# Mutations in a minibinder against an AbiEii/AbiGii family toxin

The binder covers an exposed β-strand edge, together with the helices and loops beside it, on a bacterial nucleotidyl transferase of the AbiEii/AbiGii toxin family. This surface mixes hydrophobic patches with acidic residues and arginines. All structures and outcomes here reflect a computational view of the interface, not laboratory measurements.

Target sequence: MATAFDRLADLLRALNEESVCYILFGGQAVNLHGIPRFTDDIDLFVEPTDENVERLRHALRRLWNDPAIEEIQAVDLRGDYAVIRYGTPDGFPIDLAARIGDAFRFEDVQSETLMVGTVPARVATARMLYRMKRDTMRPIDHADAADLKAKFAINDD

Starting binder, 66 residues: MEVEVTAKNGKIKIEIKLPGNDEALKDIVKDIAFDIAEKYLKDDSELKIKIYLSKNGNKIAKAKPL

The binder's fourth strand pairs with the target through backbone hydrogen bonds: Lys59 with target Gly87, Ala61 with target Arg85, and Ala63 with target Ala82 and Val83. The binder's first helix lies alongside, against target Val83, Arg85 and Arg138. Each step mutates the running best, initially this design, and is compared with it.

Step 1. If L41V, I60H and A63G go ahead, the running best is predicted to remain by far the better binder. Originally, loop residue Leu41 touches target Met137, while Ile60 on the pairing strand nestles among target Ala68, Glu71, Ile72 and Tyr86. Histidine may be too polar for that pocket, and glycine may loosen the strand. The variant cannot be placed reliably on the target, however, and no single mutation can be blamed.

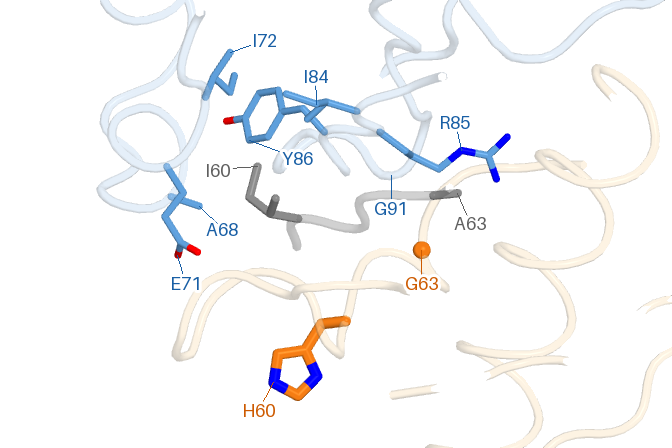
I60H and A63G laid onto the earlier pose near target Ala68, Ile72 and Tyr86, with old side chains gray, new ones orange and target residues blue. The close-ups each come from a single predicted structure, whose polar contacts are dashed; the text goes by what most predictions agree on, which may be fewer bonds.

Step 2. The predicted binding call for D31N is essentially no change. Asp31, in the helix, only grazes target Arg85, and Asn31 has no lasting contact, which suggests that this charge matters little. Other contacts rearrange without net benefit, and the starting design is retained.

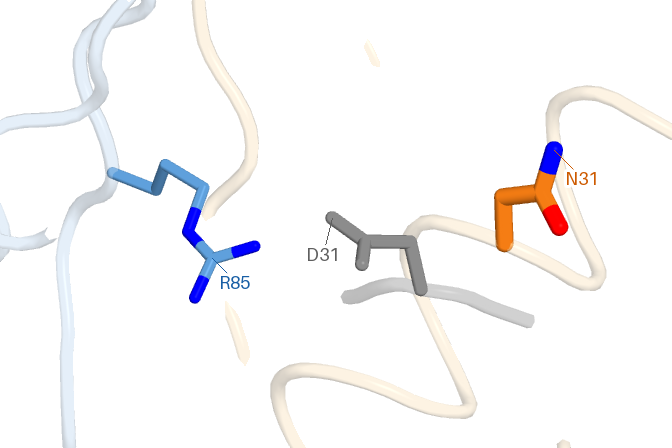
D31N beside target Arg85.

Step 3. If Y40S, L41F and A63L are applied, binding is expected to fall steeply. Serine removes the helix's Tyr40 ring from target Ala82 and Ile100, while the other mutations add bulk beside target Met137 and on the pairing strand. Lost packing or crowding could be responsible, but there is no dependable model of the complex to distinguish them.

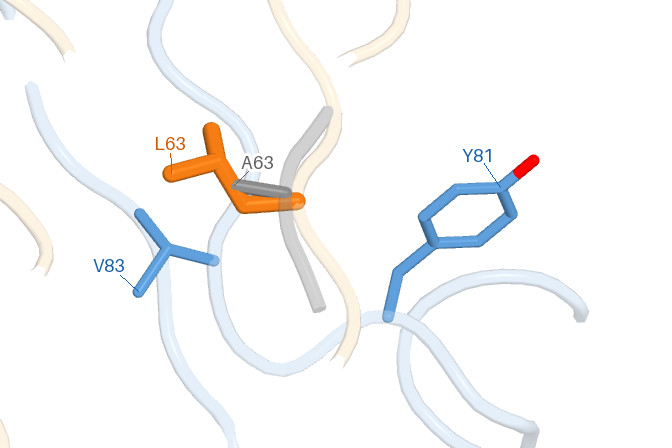
A63L with target Tyr81 and Val83.

Step 4. Computed binding after E38N, K42Y and K62Q is worse than that of the running best. Asn38 still touches target Arg138 but lacks the salt bridge of Glu38. Lys62 lies against target Tyr81 and Ile84 and pairs its charge with target Asp76, whereas Gln62 holds no persistent contact. The binder sits differently, and loop position 42, formerly just brushing target Met137, now meets target Ile100, Thr136 and the Met132 backbone. These additions apparently fail to offset the losses.

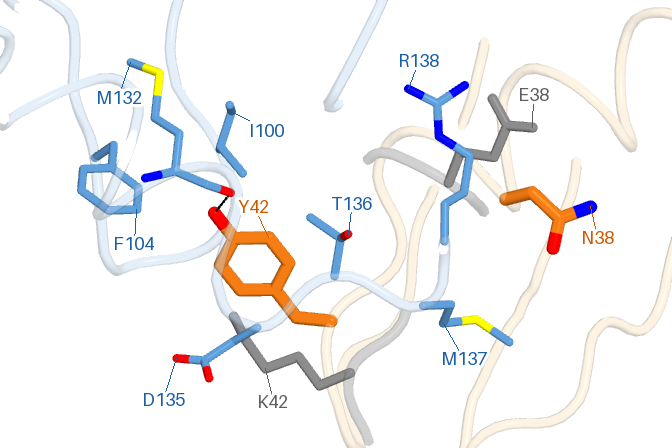
K42Y and E38N with target Ile100, Met132, Thr136 and Arg138.

Step 5. When K39R is modelled, the stability of the complex is about the same. Lys39, in the helix, has no regular partner, while Arg39 reaches target Phe25 and Ile100 and forms a salt bridge with target Asp43. The contacts do not explain the lack of benefit, and the mutation is not kept.

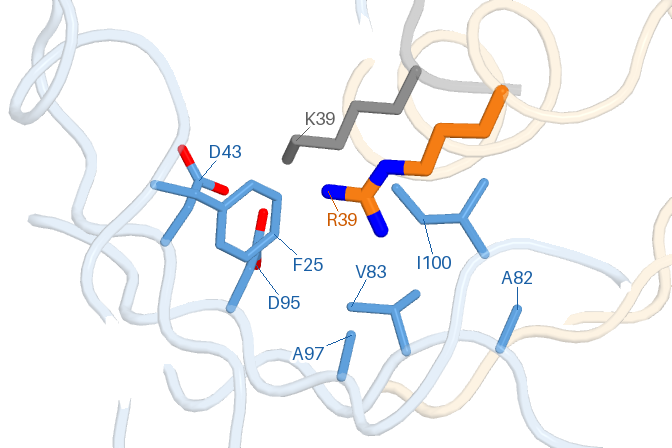
K39R with target Phe25, Asp43 and Ile100.

Step 6. Introduced together, E38K, N56E and I60V impair predicted binding. Lys38 gives up the salt bridge to target Arg138, and loop residue 56 loses its faint touch on target Pro67 and Ala68. Val60 retains target Ala68 and Glu71 but no longer reaches Ile72 or Tyr86, and the binder shifts. An underfilled pocket and the charge reversal are both plausible causes.

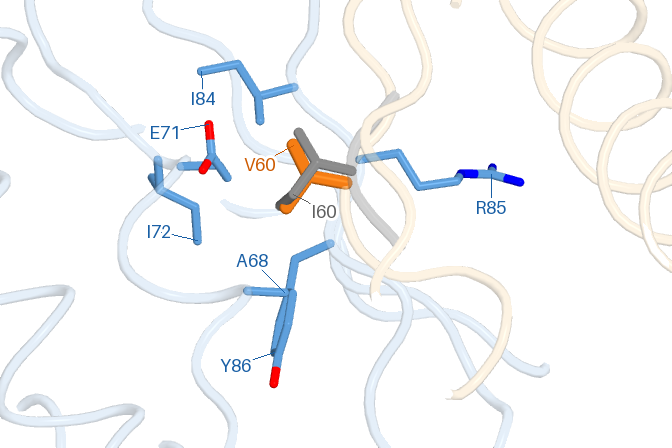
I60V among target Ala68, Glu71, Ile72 and Tyr86.

Step 7. If E38Y goes ahead, the running best is expected to be roughly matched. Tyr38 trades the salt bridge with target Arg138 for packing against Met137 and Arg138 and a backbone hydrogen bond to Met137. Binder Asp35 also loses its salt bridge to target Arg85. An acid at position 38 thus appears replaceable, although the starting design stays in place.

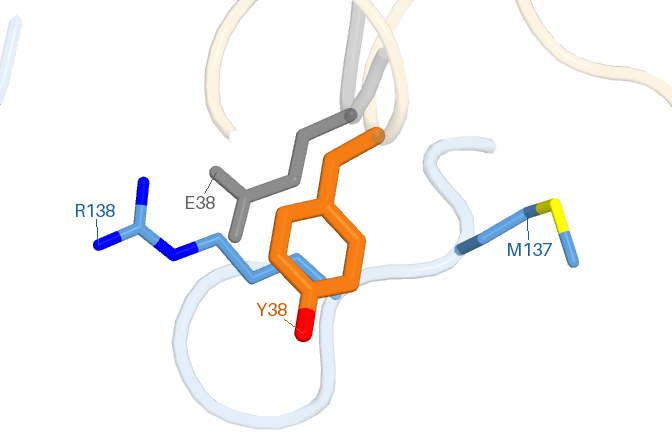
E38Y beside target Met137 and Arg138, with the old binder laid onto the new pose.

Step 8. The computed binding call for A37V, N56L and I60N is a large loss. Ala37 in the helix and Asn56 in the loop have little or no contact with the target beforehand, and the variant finds no convincing placement. A polar amide in the largely hydrophobic Ile60 pocket is a likely cause, though the other mutations could disturb the binder's own fold.

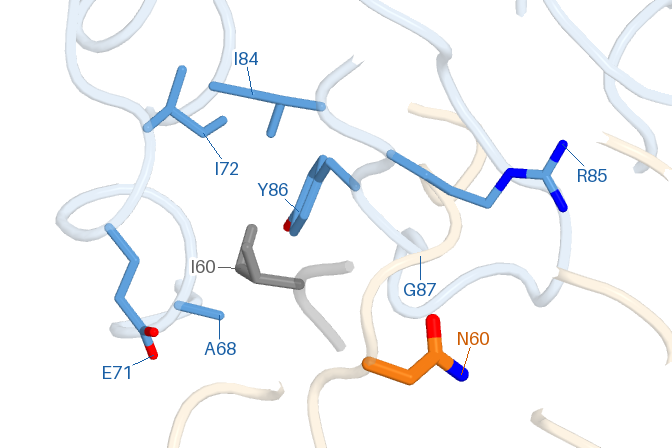
I60N laid onto the earlier pose among target Ala68, Ile72, Ile84 and Tyr86.

Step 9. If K59Y is applied, predicted binding rises sharply. Lys59, on the pairing strand, forms a salt bridge with target Asp66 and touches Ala68. Tyr59 instead rests on target Arg85 and Gly87 and keeps the backbone bond to Gly87. A flat ring probably covers the surface left open by glycine better than a flexible lysine does. The binder also shifts: Ile36 replaces Ile32 against target Arg85, Asp35 loses its salt bridge to that arginine, Lys39 pairs with target Asp41, and Tyr40 meets target Val83. This variant becomes the running best.

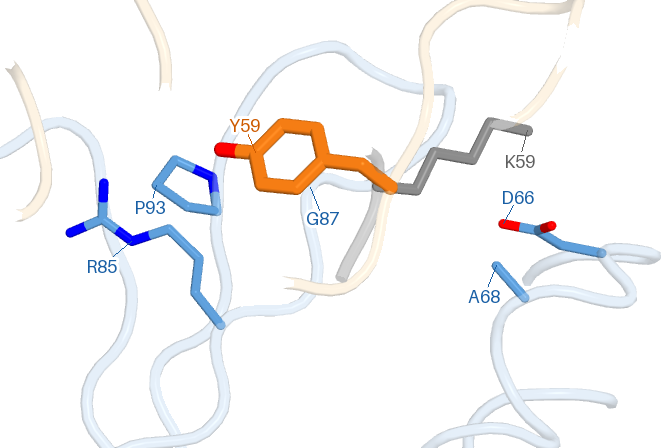
K59Y with target Asp66, Ala68, Arg85 and Gly87.

Step 10. Modelled binding after V3A, D35S and E38D is better than that of the running best, and all three are carried forward. Asp35 by now only skims target Arg85, whereas Ser35 hydrogen-bonds to it. Position 3, in the first strand, stays off the interface, and position 38 remains marginal to target Arg138. A small neutral hydroxyl may suit an arginine flanked by acids, but its contribution is not isolated.

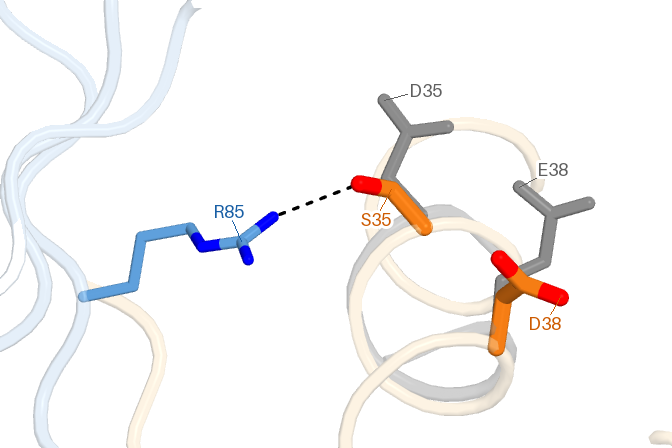
D35S and E38D, with target Arg85.

Step 11. When Y40W, Y59R and K62R are modelled, the complex is strongly destabilized. Trp40 preserves the contacts of Tyr40 with target Val83 and Asp95 and adds Phe25 and Ala97. Arg59 keeps its backbone bond but loses the packing on target Arg85 and Gly87. Arg62 gains a salt bridge to target Glu71 but leaves Ile84, and binder Ile60 parts from target Ile72. Given step 9, losing the ring at 59 probably contributes.

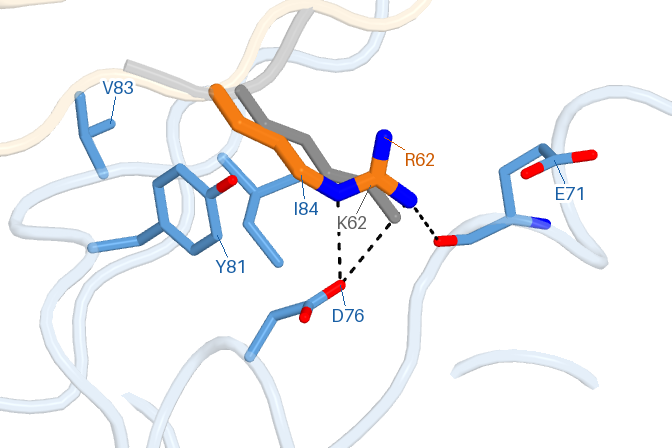
K62R with target Glu71, Asp76, Tyr81 and Ile84.

Step 12. Introducing N58S has no appreciable effect on predicted binding, and it is not adopted. At this position on the pairing strand, both asparagine and serine hydrogen-bond to target Asp66 and touch Pro89, so either small polar residue seems adequate.

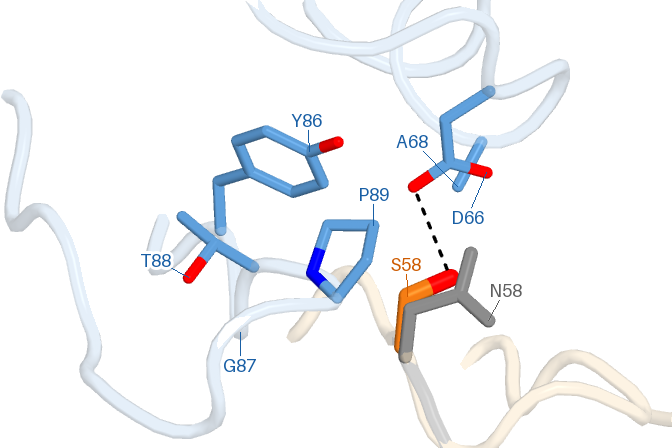
N58S with target Asp66 and Pro89.

Step 13. If Y59F, A61T and K62P go ahead, the running best is predicted to stay far ahead. No trustworthy arrangement of the complex emerges. All three positions lie on the pairing strand, where proline could distort the backbone as well as remove the lysine that binds target Asp76. The effects of Phe59 and Thr61 cannot be separated from this.

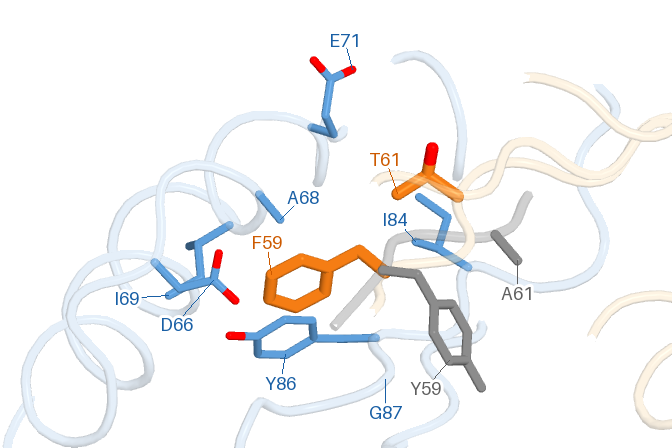
Y59F and A61T laid onto the earlier pose near target Ile84, Tyr86 and Gly87.

Step 14. The predicted binding call for Y52F, N58D and A63Y is a loss. Phe52, in the third strand, touches target Glu71 as Tyr52 does, and Tyr63 keeps the backbone bonds to target Ala82 and Val83 while adding packing. Asp58 replaces the hydrogen bond to target Asp66 with a close approach of negative charges, making repulsion the most evident candidate.

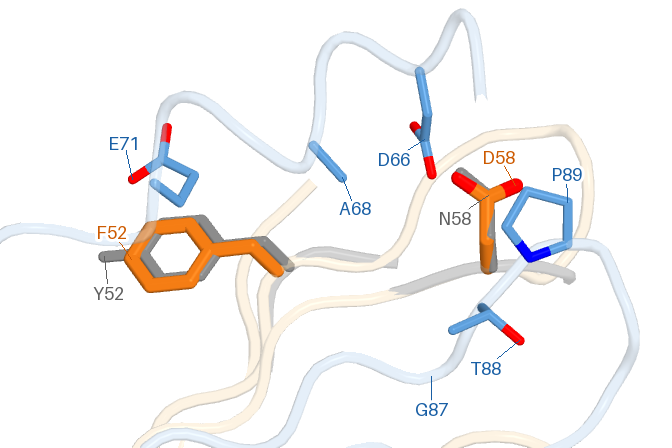
N58D and Y52F with target Asp66, Glu71 and Pro89.

Step 15. If D44G is applied, binding is expected to stay about flat. Neither residue at this loop position engages the target consistently, which probably explains the result, and the running best is unchanged.

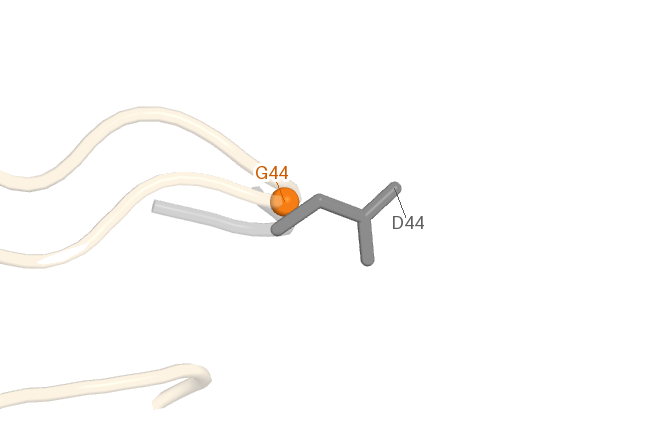
D44G, with no target residue near enough to be drawn.

Step 16. Computed binding after T6I, P19G and Y52I is better than that of the running best, and the set is kept. Position 6 in the first strand and position 19 in a loop remain off the interface, while Ile52 takes over the contact of Tyr52 with target Glu71. The contacts do not account for the gain, which might arise within the binder's fold.

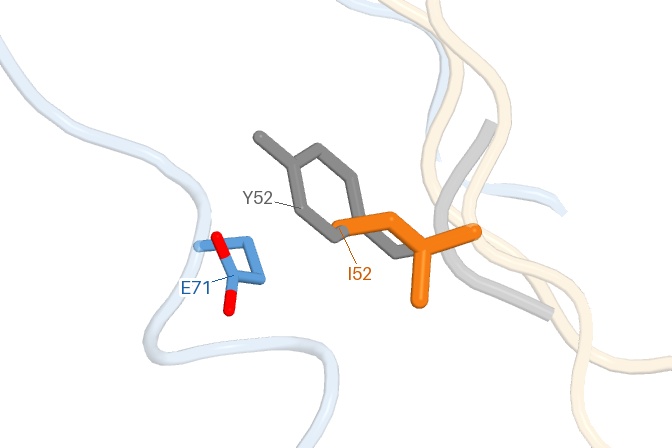
Y52I beside target Glu71.

The overall best is the design from step 16. It carries V3A, T6I, P19G, D35S, E38D, Y52I and K59Y, and is predicted to bind far better than the starting design, with a confidently modelled interface.

Final binder: MEAEVIAKNGKIKIEIKLGGNDEALKDIVKDIAFSIADKYLKDDSELKIKIILSKNGNYIAKAKPL

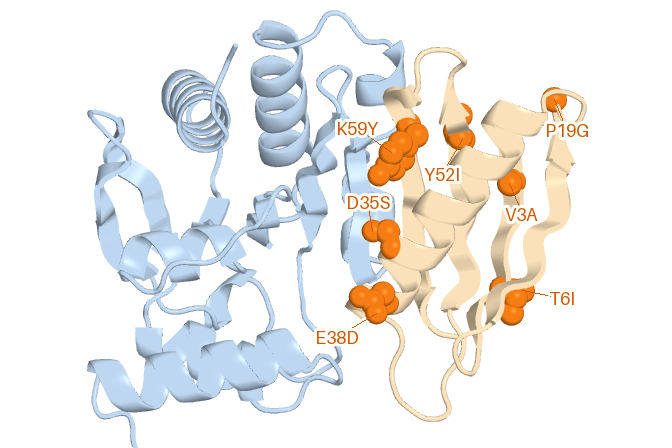
The final complex, with the target pale blue, the binder pale orange and side chains that differ from the start as orange spheres.

The predictions favor an intact binder strand whose positions 59, 61 and 63 pair with the target backbone. Tyrosine at 59, over target Arg85 and Gly87, is the best-supported side chain choice. Grouped mutations also point to isoleucine at 60, filling the pocket by target Ile72 and Tyr86, and lysine at 62, spanning target Tyr81 and Ile84 to reach Asp76. Position 58 suits a small neutral hydrogen-bonding residue facing target Asp66, and alanine suffices at 61 and 63.

On the helix, the favored design sets Ser35 and Ile36 against target Arg85, Lys39 among target Asp41, Asp43 and Asp95, and Tyr40 on target Val83 and Asp95. Position 38 appears more tolerant. The mutations to avoid, each seen only in combination, are polar or smaller residues at 60, an acid at 58, arginine at 59, replacement of Lys62, and glycine or proline in the pairing strand. Extra contacts alone do not ensure stronger predicted binding.